# A Helical Minibinder on a PDZ Domain: Reading an Interface Through Its Mutations

The surface covered here is a groove and its surroundings on a PDZ domain-containing protein from Rhabditida. One wall of the groove is a β-strand, the other an α-helix; beside it lie more strands, flexible loops and the chain's greasy ends. PDZ domains commonly grip the C-terminal tails of their partners in such a groove.

Target sequence: MFLIQDGPIISVELERGVRGFGFSIRGGQEFGAMPLFVLRIAEDGPAAIDGRLRVGDQLISINGRDTKGLTHEEAIQLIKQHPTVRLTVRRHKLP

Starting binder sequence: MSEEEKELGAGMSLEEAEKVLMRRARRSVEIIERELGRPLTEEEKAIVRIMLAAWAYDYMLENGSSRKRARKLLERFRHLFAFKGVEEL

Every structure and every outcome below is a computed prediction; no assay stands behind them.

In the starting model, the binder's last residue, L89, enters the groove. Its backbone pairs with the target's F21, G22 and F23, and its side chain meets F23, I25, I76, I79 and K80. Helix 3 supplies a broad greasy face: I47 lies against the target's F2, M34 and F37, while M51 reaches L3, F37, G56, H92 and L94. Charge pairs frame this face: binder E43 with target R26, D58 with R54, R71 with target E43, and E87 with K80. On helix 2, R24 and S28 hydrogen-bond to the backbone at the target's C-terminal end.

Each candidate modifies the current lead, and replaces it only if predicted to bind better.

## 1. W55→F

This candidate changes one aromatic residue on helix 3. Introducing W55→F is predicted to lower binding to the target, so the starting design remains the current lead. Neither W55 nor F55 makes a steady contact with the target, so the interface does not explain the loss.

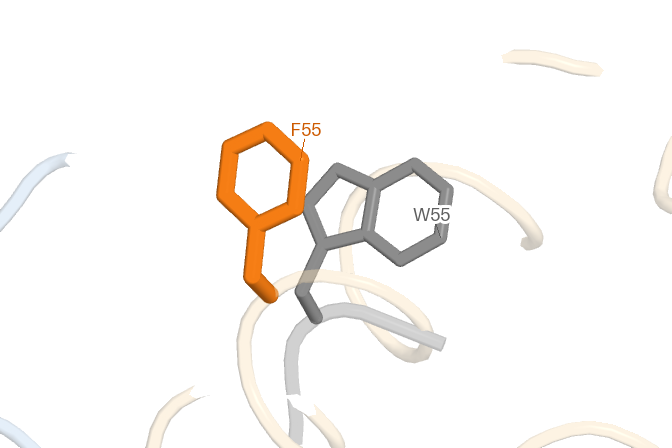
Close-up of W55→F, with the old side chain gray and the new one orange; no target residue (blue) is close enough to be drawn. Here and below, any dashes link polar atoms that lie close in one sampled model; only those that persist from model to model count as bonds in the text.

## 2. L36→D, A54→S and D58→Q

One mutation falls on helix 2 and two on helix 3. Against the target, this variant is predicted to perform worse than the current lead, which stays in place. In the lead, L36 covers F2, A54 touches V55 and D58 pairs with R54. The candidate's modelled placement is too uncertain to read new contacts. A plausible reason is polarity: aspartate is a poor match for greasy F2, though the three changes cannot be separated.

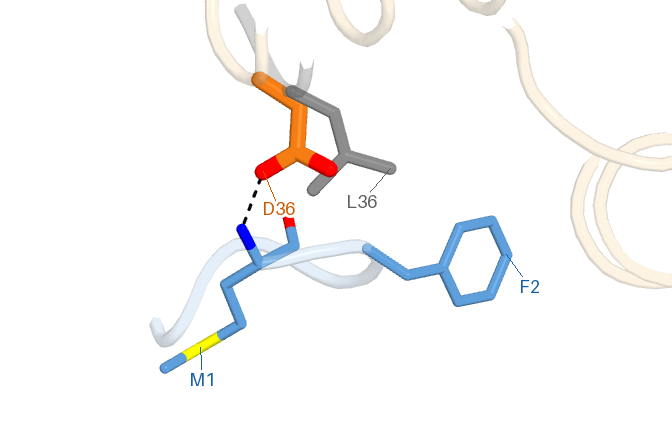
Close-up of L36→D, with the target's M1 and F2.

## 3. A54→G, W55→F and E88→I

Two helix 3 mutations join one in the C-terminal loop. The variant's predicted affinity for the target is maintained, and the lead does not change. G54 only grazes V55, where A54 rested against it, and F55 again touches nothing. I88 gains contact with G22, R40 and A42, where E88 had only fleeting ones, but L89 loses F23 and K80. Gains and losses may offset each other.

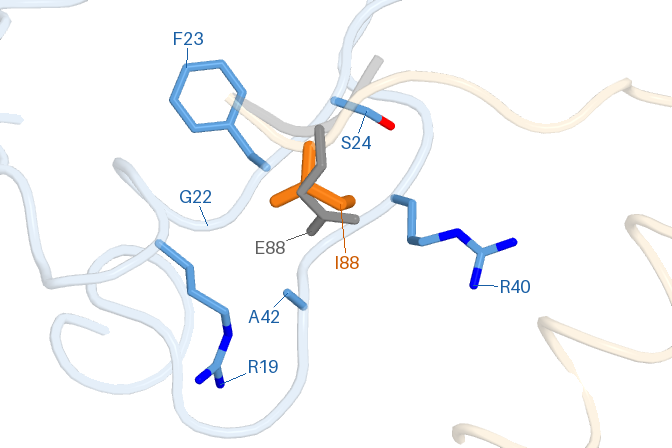
Close-up of E88→I, with the target's R19, G22, F23, S24, R40 and A42.

## 4. R71→Y, F83→W and V86→S

These mutations span helix 4 and the loop after it. Predicted binding stays level, so the current lead is kept. Y71 loses R71's contact and charge pair with the target's E43. W83 keeps R26 and exchanges L39 for F37, remaining an aromatic surface against the target. S86 retains only light contact around L39, where V86 sat firmly. The contacts do not show what compensates for these losses.

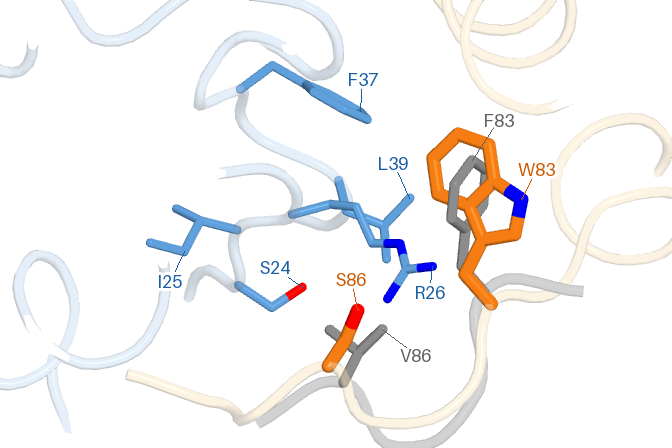
Close-up of F83→W and V86→S, with the target's S24, I25, R26, F37 and L39.

## 5. A54→L, D58→H and R71→M

Helix 3 takes two mutations and helix 4 one. Introducing them together is predicted to lower binding to the target by a large margin; the lead stands. The lead's A54 meets V55, D58 pairs with R54, and R71 pairs with the target's E43. No reliable placement emerges for the candidate, so its new contacts remain unknown. The loss of two acid-base pairs is a likely contributor, but the bulkier L54 could also matter.

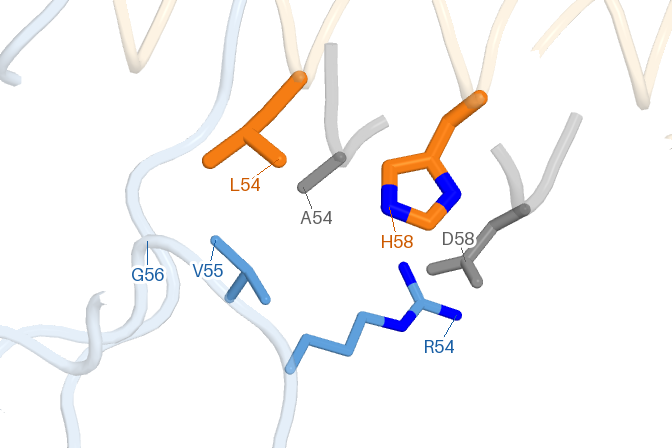
Close-up of A54→L and D58→H, with the target's R54, V55 and G56.

## 6. E35→L, E43→D and M51→L

One helix 2 residue and two helix 3 residues change. Against the target, the variant is predicted to perform worse than the current lead, which is retained. E35's slight contact with I4 disappears. D43 still touches M34 but no longer pairs with R26, plausibly because aspartate is shorter than glutamate. L51 keeps H92 and L94 but loses L3, F37 and G56. Elsewhere, R24 and S28 lose their hydrogen bonds to P95, and F83 leaves R26.

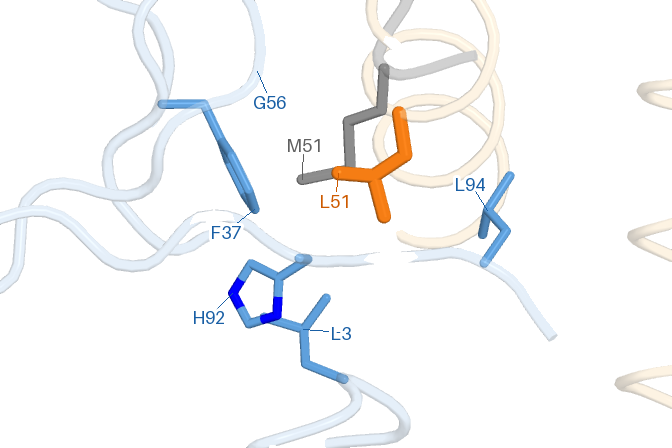
Close-up of M51→L, with the target's L3, F37, G56, H92 and L94.

## 7. I47→M, D58→N and V86→A

Two helix 3 residues and one loop residue change. The variant's predicted affinity is maintained, leaving the current lead as it was. M47 keeps F2, M34 and F37 and adds P35. N58 gives up the charge pair with R54 but still touches it, and hydrogen-bonds to the backbone of V55. A86 loses L39. Nearby, E62 forms a new charge pair with R54, which may offset the loss at position 58, while binder E43 separates from R26.

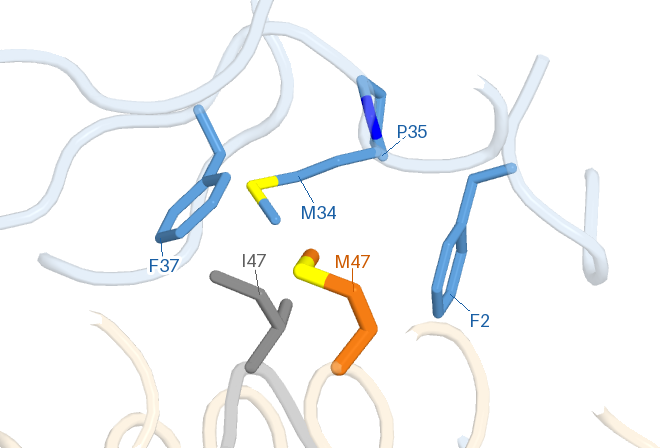
Close-up of I47→M, with the target's F2, M34, P35 and F37.

## 8. L40→M, E43→A and E87→D

The mutations lie in a loop, on helix 3 and near the C-terminus. Predicted binding of this binder drops, and the lead is unchanged. M40 still covers F2. A43 touches M34 but, being uncharged, cannot pair with R26. D87 exchanges its charge pair with K80 for contacts with H72 and I76, including a hydrogen bond to H72. M51 also withdraws from L3 and G56. Lost charge pairing is a reasonable explanation, though no single mutation can be blamed.

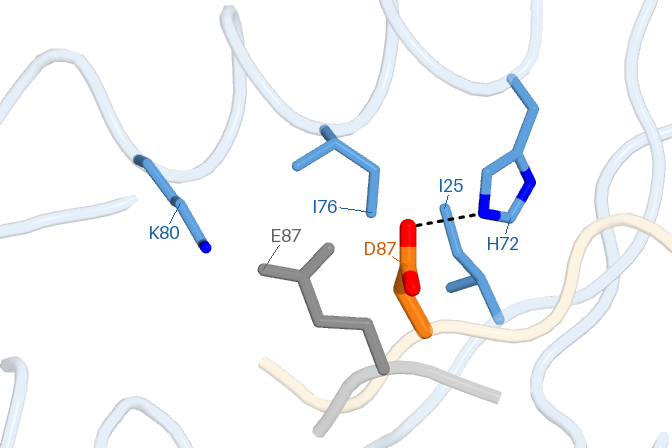
Close-up of E87→D, with the target's I25, H72, I76 and K80.

## 9. L40→F, I50→V and L89→P

This candidate alters a loop, helix 3 and the binder's last residue. Introducing the three mutations is predicted to lower binding to the target, so the current lead remains. L40 had covered F2, I50 had brushed V55, and L89 had filled the groove. The new placement is too uncertain to interpret. Proline's rigid ring is poorly suited to the backbone pairing that L89 makes, which may explain part of the loss.

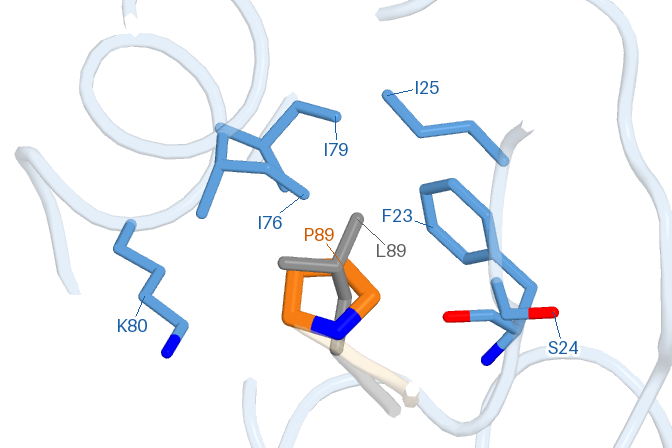
Close-up of L89→P, with the target's F23, S24, I25, I76, I79 and K80.

## 10. E7→K, A54→G and E75→D

Helices 1, 3 and 4 each receive one mutation. Against the target, the variant is predicted to perform far better than the current lead, and all three mutations are carried forward. Positions 7 and 75 touch nothing on the target before or after, and G54 only skims V55. The visible gains lie elsewhere: R71 hydrogen-bonds to the backbone of I41, L74 meets V55 and R78 meets L39. R24 loses P95 but keeps L94. The contacts do not reveal which mutation is responsible.

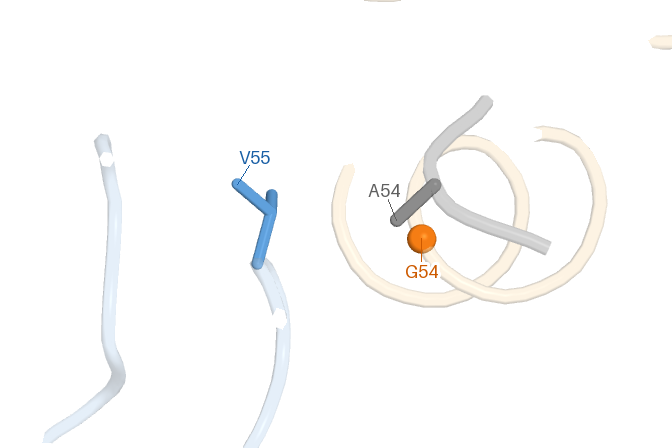
Close-up of A54→G, with the target's V55.

## 11. R24→V, V48→W and M51→W

Built on the new lead, this candidate changes helix 2 once and helix 3 twice. The variant's predicted affinity for the target decreases sharply, and the lead is kept. R24 had hydrogen-bonded to the backbone of L94, V48 had met F2 and L94, and M51 had spanned L3, F37, G56, H92 and L94. The candidate has no dependable placement. Two bulky tryptophans may be too large for this closely covered surface, but valine also removes R24's polar contact.

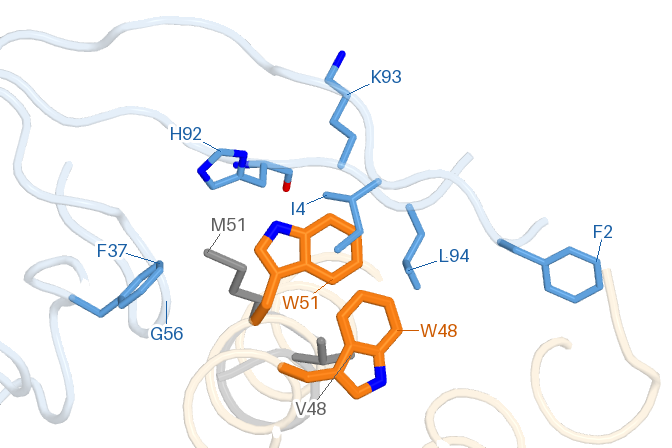
Close-up of V48→W and M51→W, with the target's F2, I4, F37, G56, H92, K93 and L94.

## 12. V86→D

A single loop residue changes from greasy to acidic. Predicted binding of this binder rises, and V86→D joins the lead. V86 had rested on L39; D86 keeps that contact, hydrogen-bonds to S24 and forms a charge pair with R40. The new attraction between acid and base is the likely reason. Nearby, L80's backbone hydrogen-bonds to R26 and F81 reaches L39 and R40, while I47 leaves M34 and L74 leaves V55.

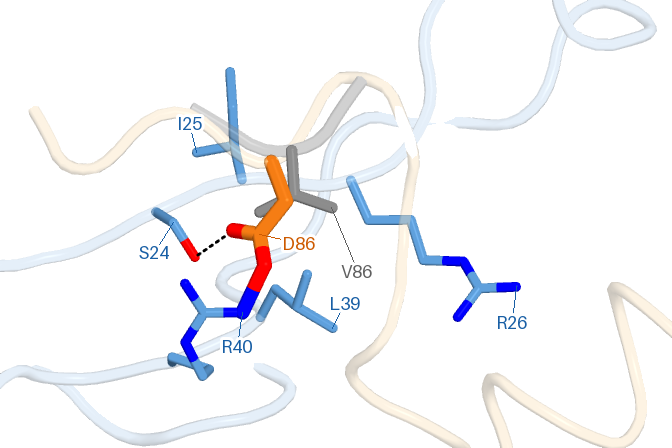
Close-up of V86→D, with the target's S24, I25, R26, L39 and R40.

## 13. R71→N

This candidate shortens one side chain on helix 4. Introducing R71→N is predicted to lower binding to the target by a large margin; the current lead stays. R71 hydrogen-bonds to the backbone of I41 and lies along the target's E43. N71 only brushes E43, probably because it is shorter, and it carries no charge to attract that acid. L80 and F81 also lose contacts nearby.

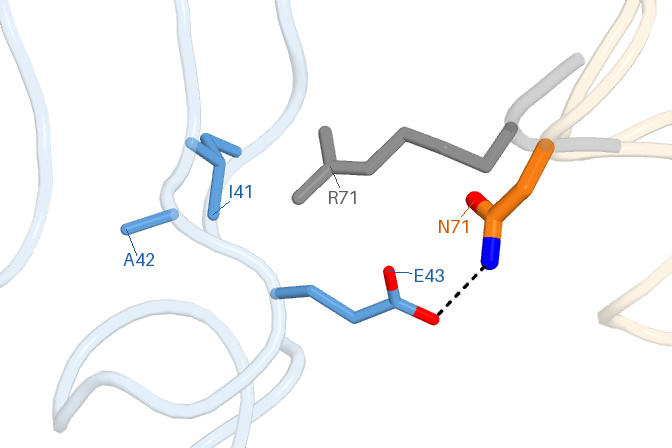
Close-up of R71→N, with the target's I41, A42 and E43.

## 14. I47→S

A greasy helix 3 residue becomes small and polar. Against the target, the I47→S variant is predicted to perform worse than the current lead, which is kept. I47 meets F2, R26 and F37; S47 retains F37 and gains M34. The whole binder also shifts, costing R24 and S28 their hydrogen bonds at the target's C-terminal end. Serine probably offers too little greasy surface here.

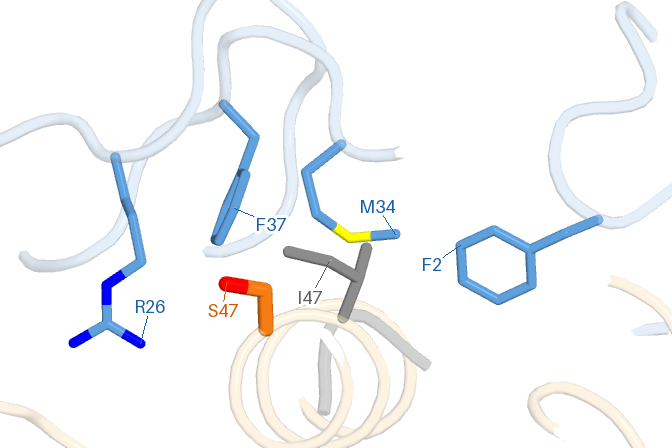
Close-up of I47→S, with the target's F2, R26, M34 and F37.

## 15. E43→A, M51→L and L89→I

Two helix 3 residues change along with the C-terminal one. The variant's predicted affinity decreases by a large margin, and the lead holds. A43 loses the charge pair with R26 and most of its contact with M34. L51 loses only L3. I89 keeps its backbone pairing and most of the groove, but not F23. The missing charge at position 43 may contribute, although the mutations are not separated.

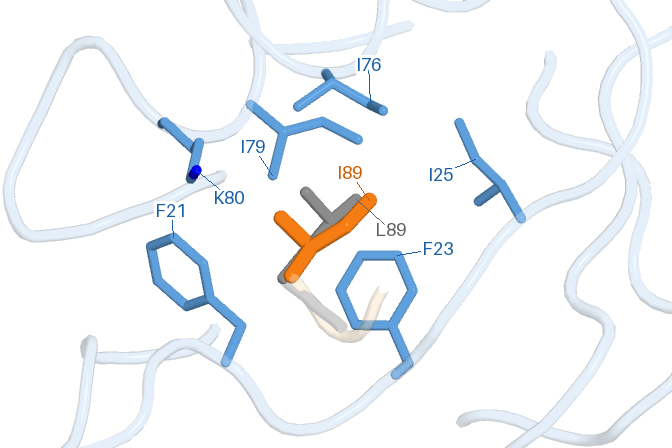
Close-up of L89→I, with the target's F21, F23, I25, I76, I79 and K80.

## 16. E88→I

Here the loop mutation from candidate 3 stands alone. Predicted binding stays level, so the current lead is not replaced. I88 gains firm contact with G22, F23, R40 and A42, where E88 made only light ones. Meanwhile L80 loses its backbone hydrogen bond to R26, and F81 leaves R40 and V55. These losses may cancel the added greasy contact.

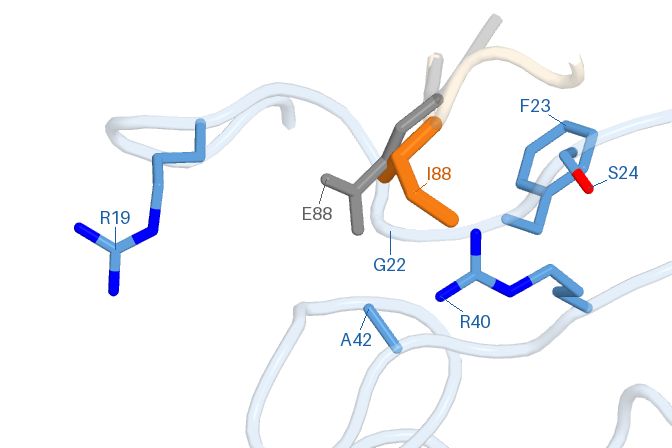
Close-up of E88→I, with the target's R19, G22, F23, S24, R40 and A42.

## 17. I47→M

Methionine returns to position 47, now without companions. Introducing I47→M is predicted to lower binding to the target, and I47 stays in the lead. M47 keeps F2 and F37, gains M34 and P35, and loses R26. L80's backbone bond to R26 and F81's contacts with L39 and R40 also disappear. Since M47 itself touches plenty of surface, its own contacts do not explain the decline.

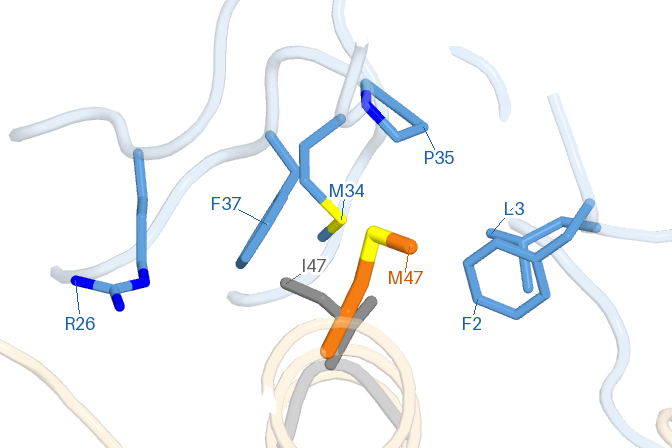
Close-up of I47→M, with the target's F2, L3, R26, M34, P35 and F37.

## 18. E43→A, M51→L and L80→V

Two helix 3 mutations meet one on helix 4. Against the target, the variant is predicted to perform far worse than the current lead, which therefore stands. A43 again loses its pair with R26. L51 keeps every contact M51 had, whereas V80 lacks L80's backbone bond to R26 and F81 leaves L39, R40 and V55. Loss of the charge at position 43 is a plausible contributor, not an isolated cause.

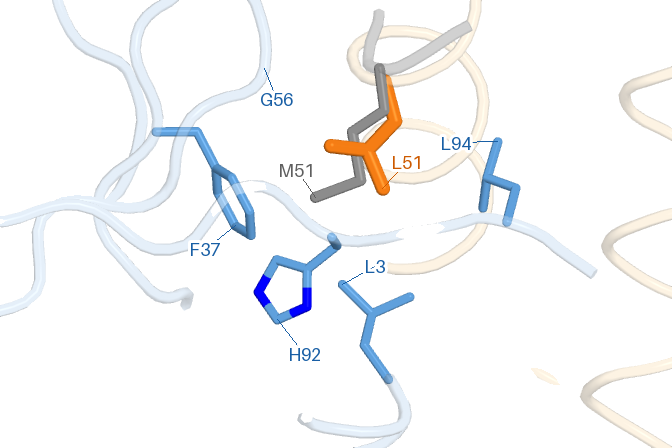
Close-up of M51→L, with the target's L3, F37, G56, H92 and L94.

## The Final Lead and Its Lessons

The overall best is the lead established by candidate 12. It differs from the starting design by E7→K, A54→G, E75→D and V86→D, and is predicted to bind far better.

Final binder sequence: MSEEEKKLGAGMSLEEAEKVLMRRARRSVEIIERELGRPLTEEEKAIVRIMLAGWAYDYMLENGSSRKRARKLLDRFRHLFAFKGDEEL

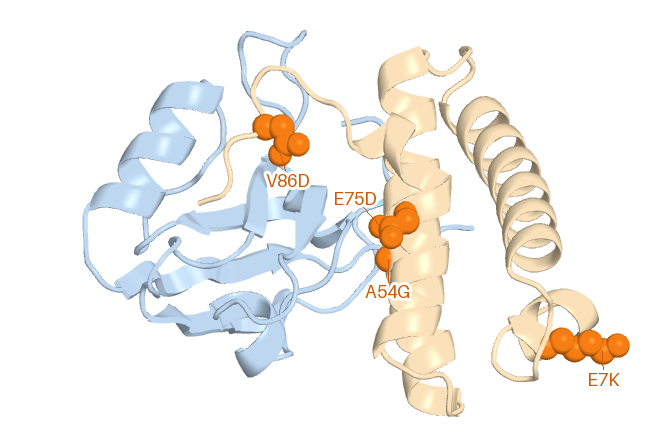
The whole final complex, target pale blue and binder pale orange, with the side chains that differ from the start as orange spheres.

The predictions favor a binder that fills the groove with a greasy C-terminal residue. L89 does this while pairing through its backbone; proline and isoleucine both appear in weaker candidates, though never alone.

Around the groove, the target's basic residues call for acids. D86 opposite R40 has the clearest support, because it was tested alone. E43 opposite R26 is also worth keeping: every candidate that changes it is predicted to be weaker, always with other mutations present. E87 opposite K80 follows the same logic on thinner evidence.

Position 71 favors a long, basic arginine near the target's I41 and E43. Asparagine alone is predicted to be much weaker, although tyrosine was tolerated in a group on the earlier lead.

On helix 3, the surface formed by F2, M34 and F37 favors a greasy side chain, and isoleucine in particular at position 47. Serine and methionine each do worse alone on the later lead, despite methionine's level result in an earlier group. M51 is best left in place, since its leucine and tryptophan versions appear only in weaker candidates, again in company. L36 likewise suits greasy F2.

Some positions call for restraint. E88→I adds contacts without a predicted gain, a reminder that more contact is not automatically better. W55 deserves caution even though it touches nothing. Glycine at position 54 belongs to the largest improvement, but its share of the credit, like that of K7 and D75, remains unresolved.

What to avoid, then, is removing charge partners, placing small polar groups against the greasy patch, crowding helix 3 with bulk, or disturbing the C-terminal residue in the groove.